# Shaping a minibinder against a START-like domain

The binder covers a surface of a START-like domain-containing protein where a helix runs beside strands and loops. Exposed aromatic and aliphatic side chains lie there among acidic and other polar ones. The binder is a helical miniprotein of 92 residues.

Target sequence: MSDKKKFNLEYEIKSSPRILYSFISEANGLNQWFADKVVYRDQTFTFTWDDEEQKAKLLAAKENKFVRFRWLDDEPQYYFEMEIVQDELTNDVALNITDFATEDTIAERKLIWDNQIDYLFGVIGA

Starting binder: MSIEEINRRVEEWLRENGDDPEEAIEAARRIGGGDPRVYNLALLRAAALKVRHNKEAQAAHRRALQLFRMGKISAVELGERVLSEARRAAAQ

Predicted structure:
């Protein structure tokens, strides 16, 4: 059992919170950038890449604000979260990622997020 | 080596050596210097740079990244999958 550490990432995007939220919270949105196939049922997302599946429970969500997931094959204290923050002065929108990884894999996980978010922003047109 | 230094080295190498997929994999091996963690980081970055603006390679890259995260494929296999798709797409 590896001890995972929390890390955070922040990405700026030109999009409304409502549009961004639909892409991070709904199966139809997530399957456009996060996974090849996404099925949501009974508070559980099933993500598919090729023939491999991974399931995540939806732990919490607030419309236009955030979604928090837990991989079912991970220890219950770990999660990943996508949070939408809008700057009150500039109306700039940021997507904040919270995730967990072991010390020796954090750098790899951050690069994976960088690429996934690039795909998201490409889909949105930002 | 830090992630920033890995990124810089990969970008410099690709700028100097063009867009050849085999050169990108070889650059990742040289930067890695036998350390699999450094090699993984270099390969992930090189693959990302090669797939920019190539939709078929981007889809392959997205899949390979998640399979790698899950431990289903190695970083070498990730690089081979992504660069093979980029070469196939370029040949069309």
């Amino acid at each position: 059992m590896s001890d995972k550490k929390k890390f955070n990432l922040e990405y700026e995007i030109k999009s409304s919170p409502r549009i961004l939220y639909s892409f991070i919270s709904e199966a139809n949105g997530l399957n456009q950038w996060f996974a090849d196939k996404v099925v949501y049922r009974d508070q559980t997302f099933t993500f598919t890449w090729d023939d491999e599946e991974q399931k995540a429970k939806l732990l919490a969500a607030k419309e236009n604000k955030f979604v928090r997931f837990r991989w079912l094959d991970d220890e219950p204290q770990y999660y990943f979260e996508m949070e939408i923050v809008q700057d009150e002065l500039t109306n700039d929108v940021a997507l904040n990622i919270t995730d967990f990884a072991t010390e020796d894999t954090i750098a790899e996980r951050k690069l994976i997020w960088d690429n996934q978010i690039d795909y998201l922003f490409g889909v949105i047109g930002a | 080596m830090s992630i920033e230094e890995i990124n810089r080295r990969v970008e410099e190498w690709l700028r100097e050596n063009g867009d050849d997929p085999e050169e990108a994999i070889e650059a990742a091996r040289r930067i890695g210097g036998g350390d699999p963690r450094v090699y993984n980081l270099a390969l992930l970055r090189a693959a990302a740079l090669k797939v920019r603006h190539n939709k078929e390679a981007q889809a392959a890259h997205r899949r390979a990244l998640q399979l790698f995260r899950m431990g289903k494929i190695s970083a070498v296999e990730l690089g081979e999958r992504v660069l093979s798709e980029a070469r196939r797409a370029a040949a069309q």

Every structure and outcome here is computed, and none comes from measurement. Each variant is compared with its parent, the best design so far. Substitutions are always in the binder.

## 1. L65Q and Q66F

On binder helix 4, L65 rests against target I112 and N115, and Q66 against target W49. What happens with L65Q and Q66F?

Result: Predicted affinity falls, and the parent stays. Q65 hydrogen-bonds to target N115 and F66 spreads over target W49, Q54 and W71, but binder R63 loses its salt bridge to target D36 and binder R69 its hydrogen bond to target Q54. These losses may outweigh the gains.

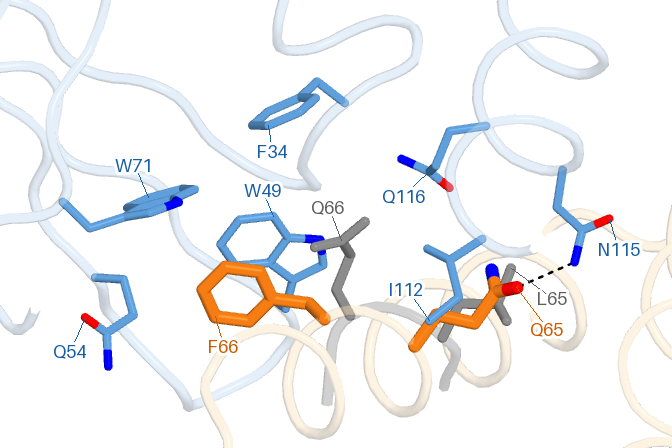
Q66F and L65Q, with old side chains in gray, new ones in orange, and target residues including W49, I112 and N115 in blue. Throughout, dashed lines are the polar contacts of just the one model drawn; some don't hold up in repeat predictions, and the text doesn't count them.

## 2. L65R, L67H and K72M

Binder L65 touches target I112 and N115, L67 meets target W49 and E52, and loop residue K72 pairs with target E52. How do L65R, L67H and K72M fare?

Result: The calculation strongly disfavors them, and they are dropped. No reliable complex emerges, so it is only an inference that replacing nonpolar contacts and removing a salt bridge costs too much.

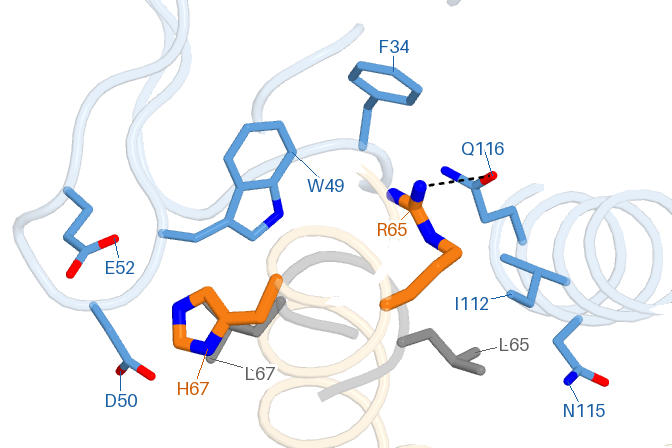
L65R and L67H near target W49, E52, I112 and N115.

## 3. R37Y and Q66S

R37, on binder helix 3, grazes target D104 and E108, while Q66 lies against target W49. What follows from R37Y and Q66S?

Result: The modelled interface deteriorates, so the parent is kept. Y37 meets target A107 as binder L41 loses it, and S66 hydrogen-bonds to target W49. These contacts do not readily explain the decline.

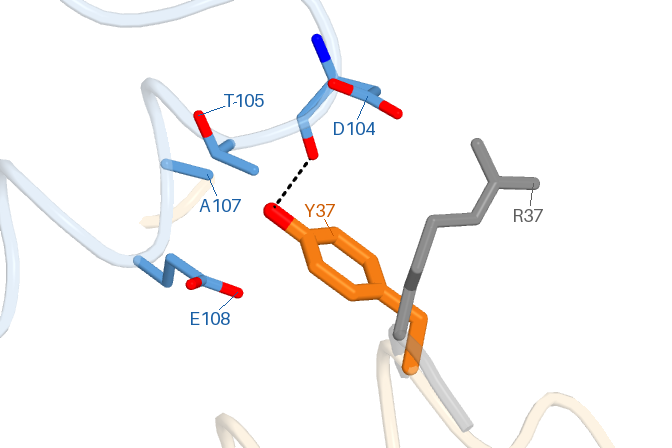
R37Y beside target D104, A107 and E108.

## 4. A48Q and Q66Y

A48, on binder helix 3, only just reaches target N115, and Q66 touches target W49. What do the larger side chains of A48Q and Q66Y do?

Result: They are predicted to impair binding severely and are discarded. The binder cannot be placed with confidence. Crowding is a plausible cause, though either position could be responsible.

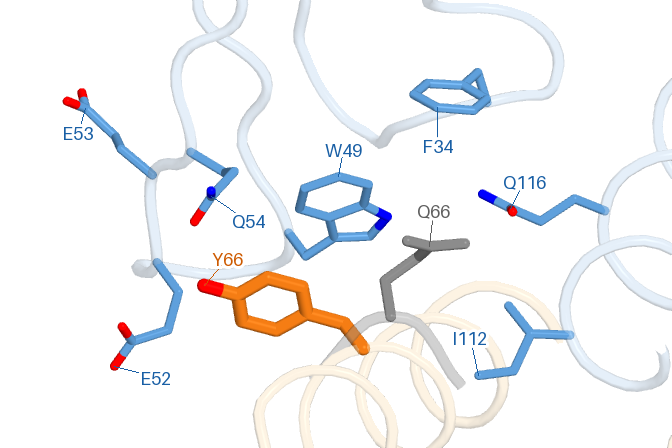
Q66Y among target F34, W49, Q54 and Q116.

## 5. R62Y and M70K

On helix 4, binder R62 lies against target W33, Q116 and Y119 and forms a salt bridge with target D36. Binder M70 covers target W49, E52 and Q54. What is the effect of R62Y with M70K?

Result: Predicted affinity falls sharply, leaving the parent in place. There is no dependable arrangement to inspect, but tyrosine cannot supply arginine's charge, and lysine may be a poor cover for a tryptophan.

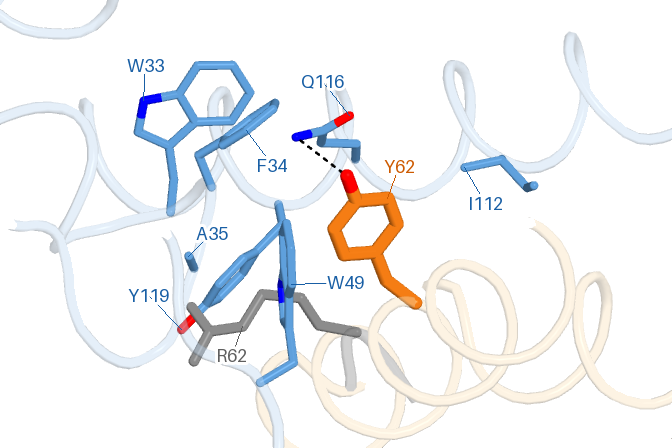
R62Y near target W33, F34, Q116 and Y119.

## 6. R69V and R81N

Binder R69 hydrogen-bonds to target Q54 and touches target W71, R109 and I112. R81, on binder helix 5, pairs with target D50. Where do R69V and R81N lead?

Result: This variant is heavily disfavored by the calculation and set aside. Its binding mode is unresolved. Valine probably lacks the reach of R69, and asparagine gives up the charge facing target D50, but the effects cannot be separated.

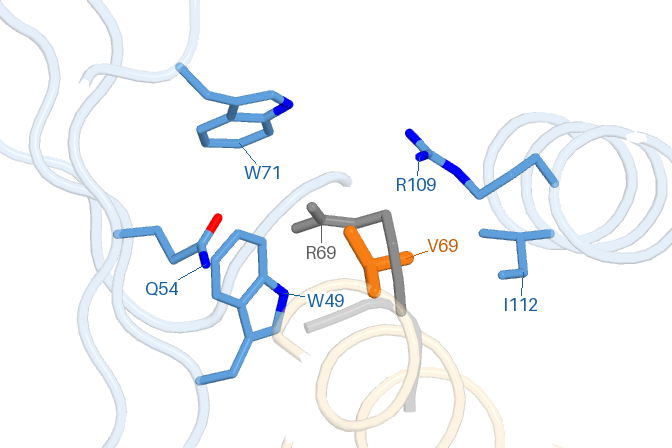
R69V with target Q54, W71, R109 and I112.

## 7. L44R, A48G and H61S

On helix 3, binder L44 contacts target E108 and L111, and A48 skims target N115, which binder H61 also touches from helix 4. How does the design respond to L44R, A48G and H61S?

Result: The substitutions are predicted to impair binding, and none is kept. R44 retains only target L111, while G48 and S61 make no lasting contact. Thinner coverage of the target helix is a likely cause, and glycine may also loosen the binder's own helix.

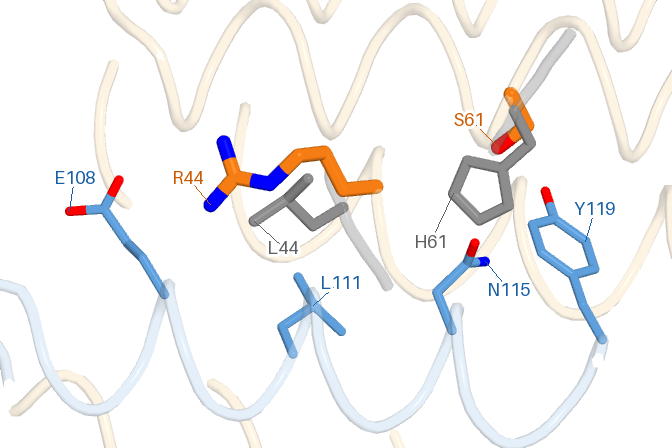
L44R and H61S opposite target E108, L111, N115 and Y119.

## 8. R37E and F68Y

Binder R37 brushes target D104 and E108, and F68, on helix 4, leans on that same E108. What comes of R37E and F68Y?

Result: Predicted affinity rises, and this variant becomes the parent. Y68 keeps the ring contact and adds a hydrogen bond to target E108, while E37 only grazes target D104. A hydroxyl suits a neighboring carboxylate and may explain the gain, although neither substitution is tested alone.

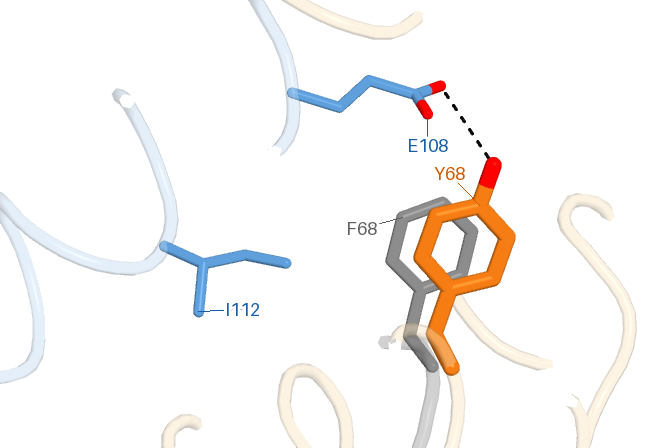
F68Y beside target E108 and I112.

## 9. N40Q and K55R

In this parent, N40 on helix 3 no longer holds target E108, and K55 on helix 4 just reaches target Y119. Do the conservative substitutions N40Q and K55R matter?

Result: The modelled interface improves, and both are carried forward. Q40 has no stable target partner, but R55 settles against target Y119, as does binder A59, and binder R52 pairs with target D118. Closer engagement of this end of the target helix may be the reason.

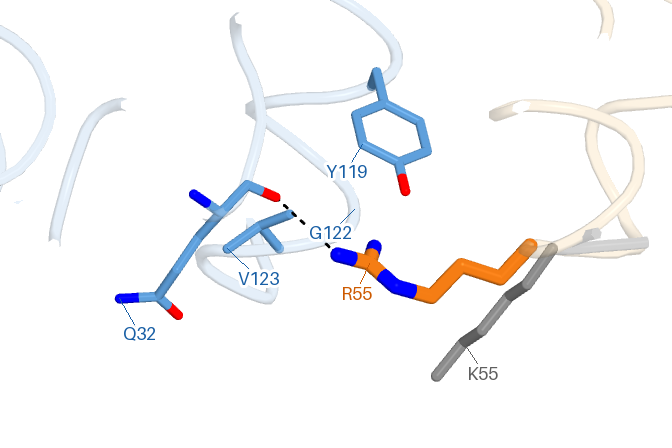
K55R near target Q32, Y119 and V123.

## 10. I6M, L49R and Q66N

Binder I6 on helix 1 and L49 on helix 3 have no persistent contact with the target, while Q66 touches target W49. What happens with I6M, L49R and Q66N?

Result: The calculation strongly favors this variant, the new parent. Binder R49 forms a salt bridge with target D118. N66 keeps target W49 and hydrogen-bonds to target Q116, while M6 stays out of the interface. Nearby contacts shift: binder V38 replaces L41 at target A107, binder I3 and L44 leave target L111, and binder E37 nears the like-charged target E108. The added charge pair and the shorter amide plausibly drive the gain, in unknown shares.

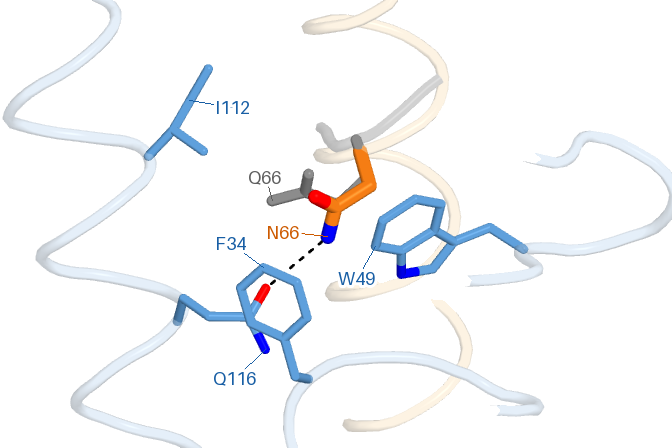
Q66N among target F34, W49, I112 and Q116.

## 11. W13F and K50V

Neither W13 on binder helix 1 nor K50 on binder helix 3 consistently touches the target. What do W13F and K50V change?

Result: Predicted affinity falls steeply, and the parent stands. The new residues also lie outside the interface, though binder V38 loses target A107 and binder R45 lies less closely against target D114. The contacts hardly explain so large an effect; altered packing within the binder might.

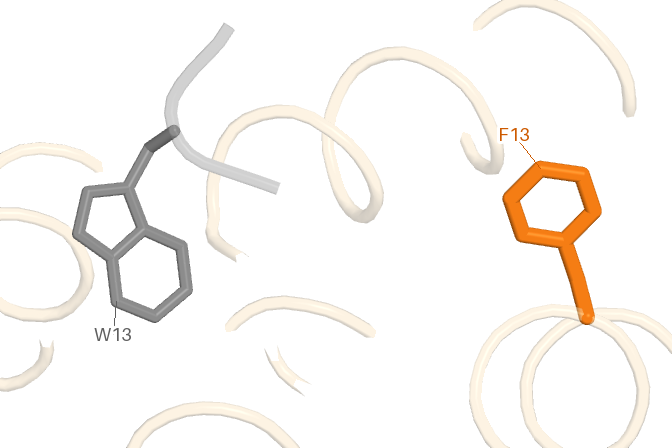
W13F, with the old binder laid onto the new pose and no target residue close enough to draw.

## 12. R45L and M70H

R45, on binder helix 3, forms salt bridges with target D114 and D118 and touches target N115. Binder M70 lies over target W49 and Q54. How do R45L and M70H compare?

Result: Predicted affinity is essentially unchanged, so the parent is retained. L45 meets target L111 and N115, and H70 adds target W71 to methionine's partners. This packing may offset the lost salt bridges and the lost hydrogen bond from binder R69 to target Q54.

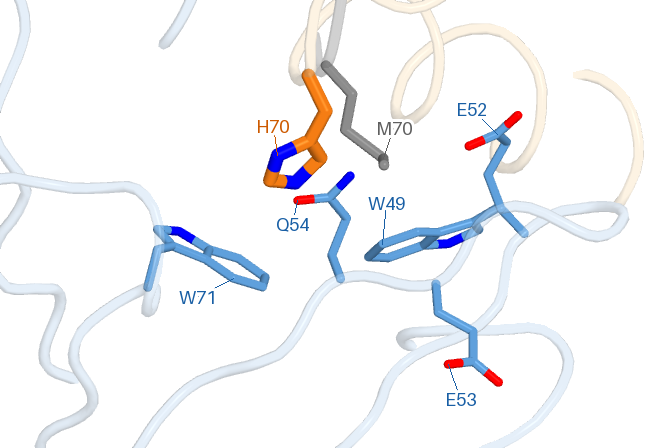
M70H beside target W49, Q54 and W71.

## 13. E37H and A42E

On helix 3, binder E37 sits near the negative charge of target E108, and A42 lightly touches target L111. What results from E37H and A42E?

Result: The calculation has no clear preference, and the parent remains. H37 rests against target E108, while binder E42 and V38 contact target L111. Relief of the repulsion might be cancelled by placing a carboxylate against leucine, or both effects may be small.

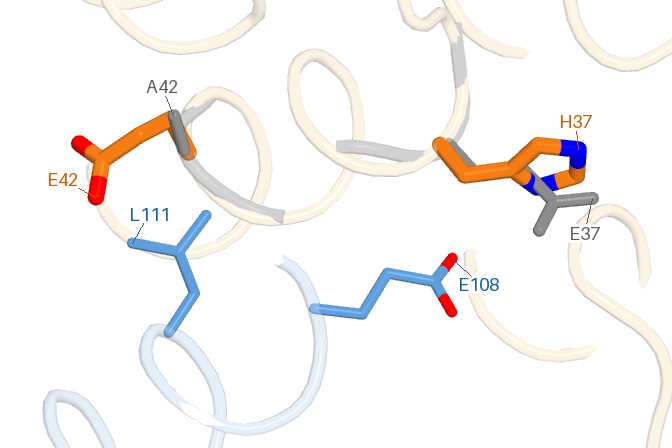
E37H and A42E with target E108 and L111.

## 14. R62W and N66R

Binder R62 now hydrogen-bonds to the backbone of target W33, pairs with target D36, and touches target F34, A35, Q116 and Y119. Binder N66 spans target W49 and Q116. What is the effect of R62W and N66R?

Result: The modelled interface deteriorates greatly, and both are rejected. W62 finds neighbors, including target F34 and W49, but has neither the salt bridge nor the backbone bond. R66 still bonds to target Q116, yet binder R69 and M70 lose their hold on target Q54. As with R62Y, a ring seems unable to replace arginine's polar interactions, though N66R may share the cost.

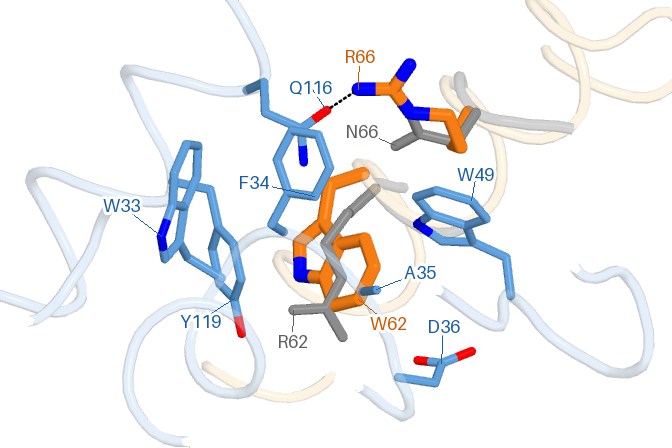
R62W and N66R near target W33, F34, D36, W49 and Q116.

## 15. N66Y and Y68W

Binder N66 touches target W49 and hydrogen-bonds to target Q116, while Y68 bonds to target E108. How do N66Y and Y68W fare?

Result: The pair is predicted to impair binding greatly and is not adopted. Y66 bonds to target Q54 in place of Q116, and binder R69 loses its own bond to Q54. W68 touches target E108 without bonding. Together with Q66F and N66R, this suggests that bulk at binder position 66 disturbs R69.

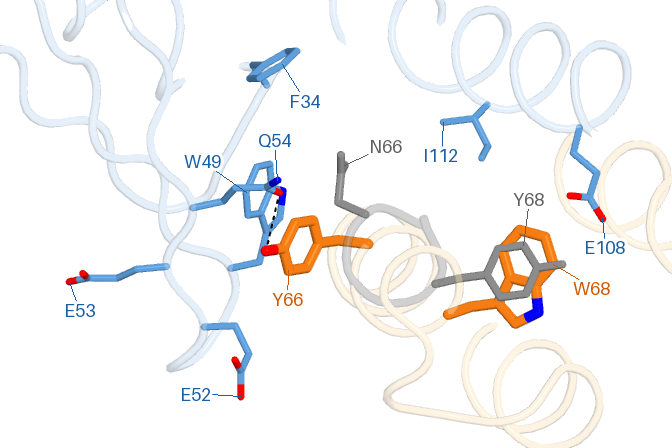
N66Y and Y68W with target W49, Q54, E108 and I112.

## 16. R55G and L65E

In this parent, R55 only brushes target Y119, and L65 lies against target I112 and N115. What follows from R55G and L65E?

Result: The calculation disfavors the variant, and the parent is kept. G55 loses touch with the target, while E65 keeps leucine's neighbors and hydrogen-bonds to target N115. As with L65Q, that bond may not repay placing a polar group against target I112. Glycine could also weaken helix 4.

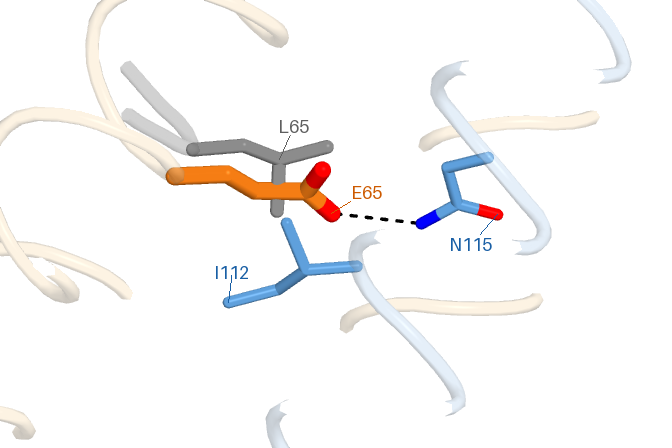
L65E beside target I112 and N115.

## The final design

The best design overall is variant 10, with predicted binding far better than at the start. It carries I6M, R37E, N40Q, L49R, K55R, Q66N and F68Y, and its interface is modelled with confidence.

Final binder: MSIEEMNRRVEEWLRENGDDPEEAIEAARRIGGGDPEVYQLALLRAAARKVRHNREAQAAHRRALNLYRMGKISAVELGERVLSEARRAAAQ

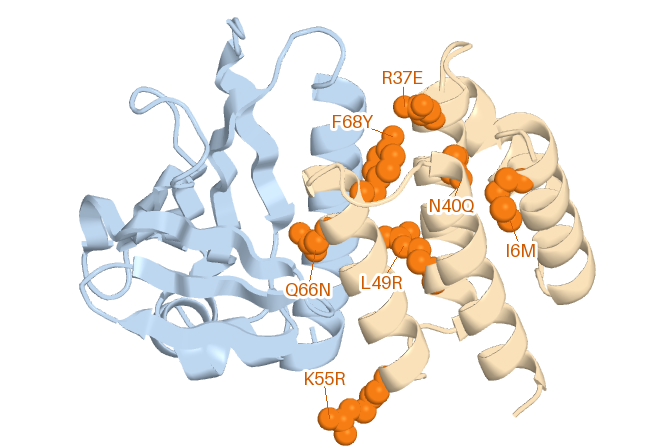
The whole final complex, with the target pale blue, the binder pale orange and side chains that differ from the start as orange spheres.

## What does this target want from a binder?

Substitutions always come in groups here, so preferences at single positions are inferences. Binder helix 4 carries most of the interface. There the predictions favor arginine at 62 for target D36 and the W33 backbone, leucine at 65 against target I112, and a compact amide at 66 between target W49 and Q116. They also favor tyrosine at 68 for target E108 and arginine at 69 for target Q54. At binder position 70, methionine or apparently histidine can cover target W49.

Around this center, the favored design answers acids with positive charges: binder R49 meets target D118, binder R63 and R81 meet target D50, and binder K72 meets target E52. Binder positions 37 and 45 appear more tolerant.

The predictions disfavor binders with aromatic rings at 62, polar or charged groups at 65, bulky residues or serine at 66, and glycine in the contact helices. They also argue for care at binder W13 and K50, where substitutions outside the interface bring a large fall in predicted affinity.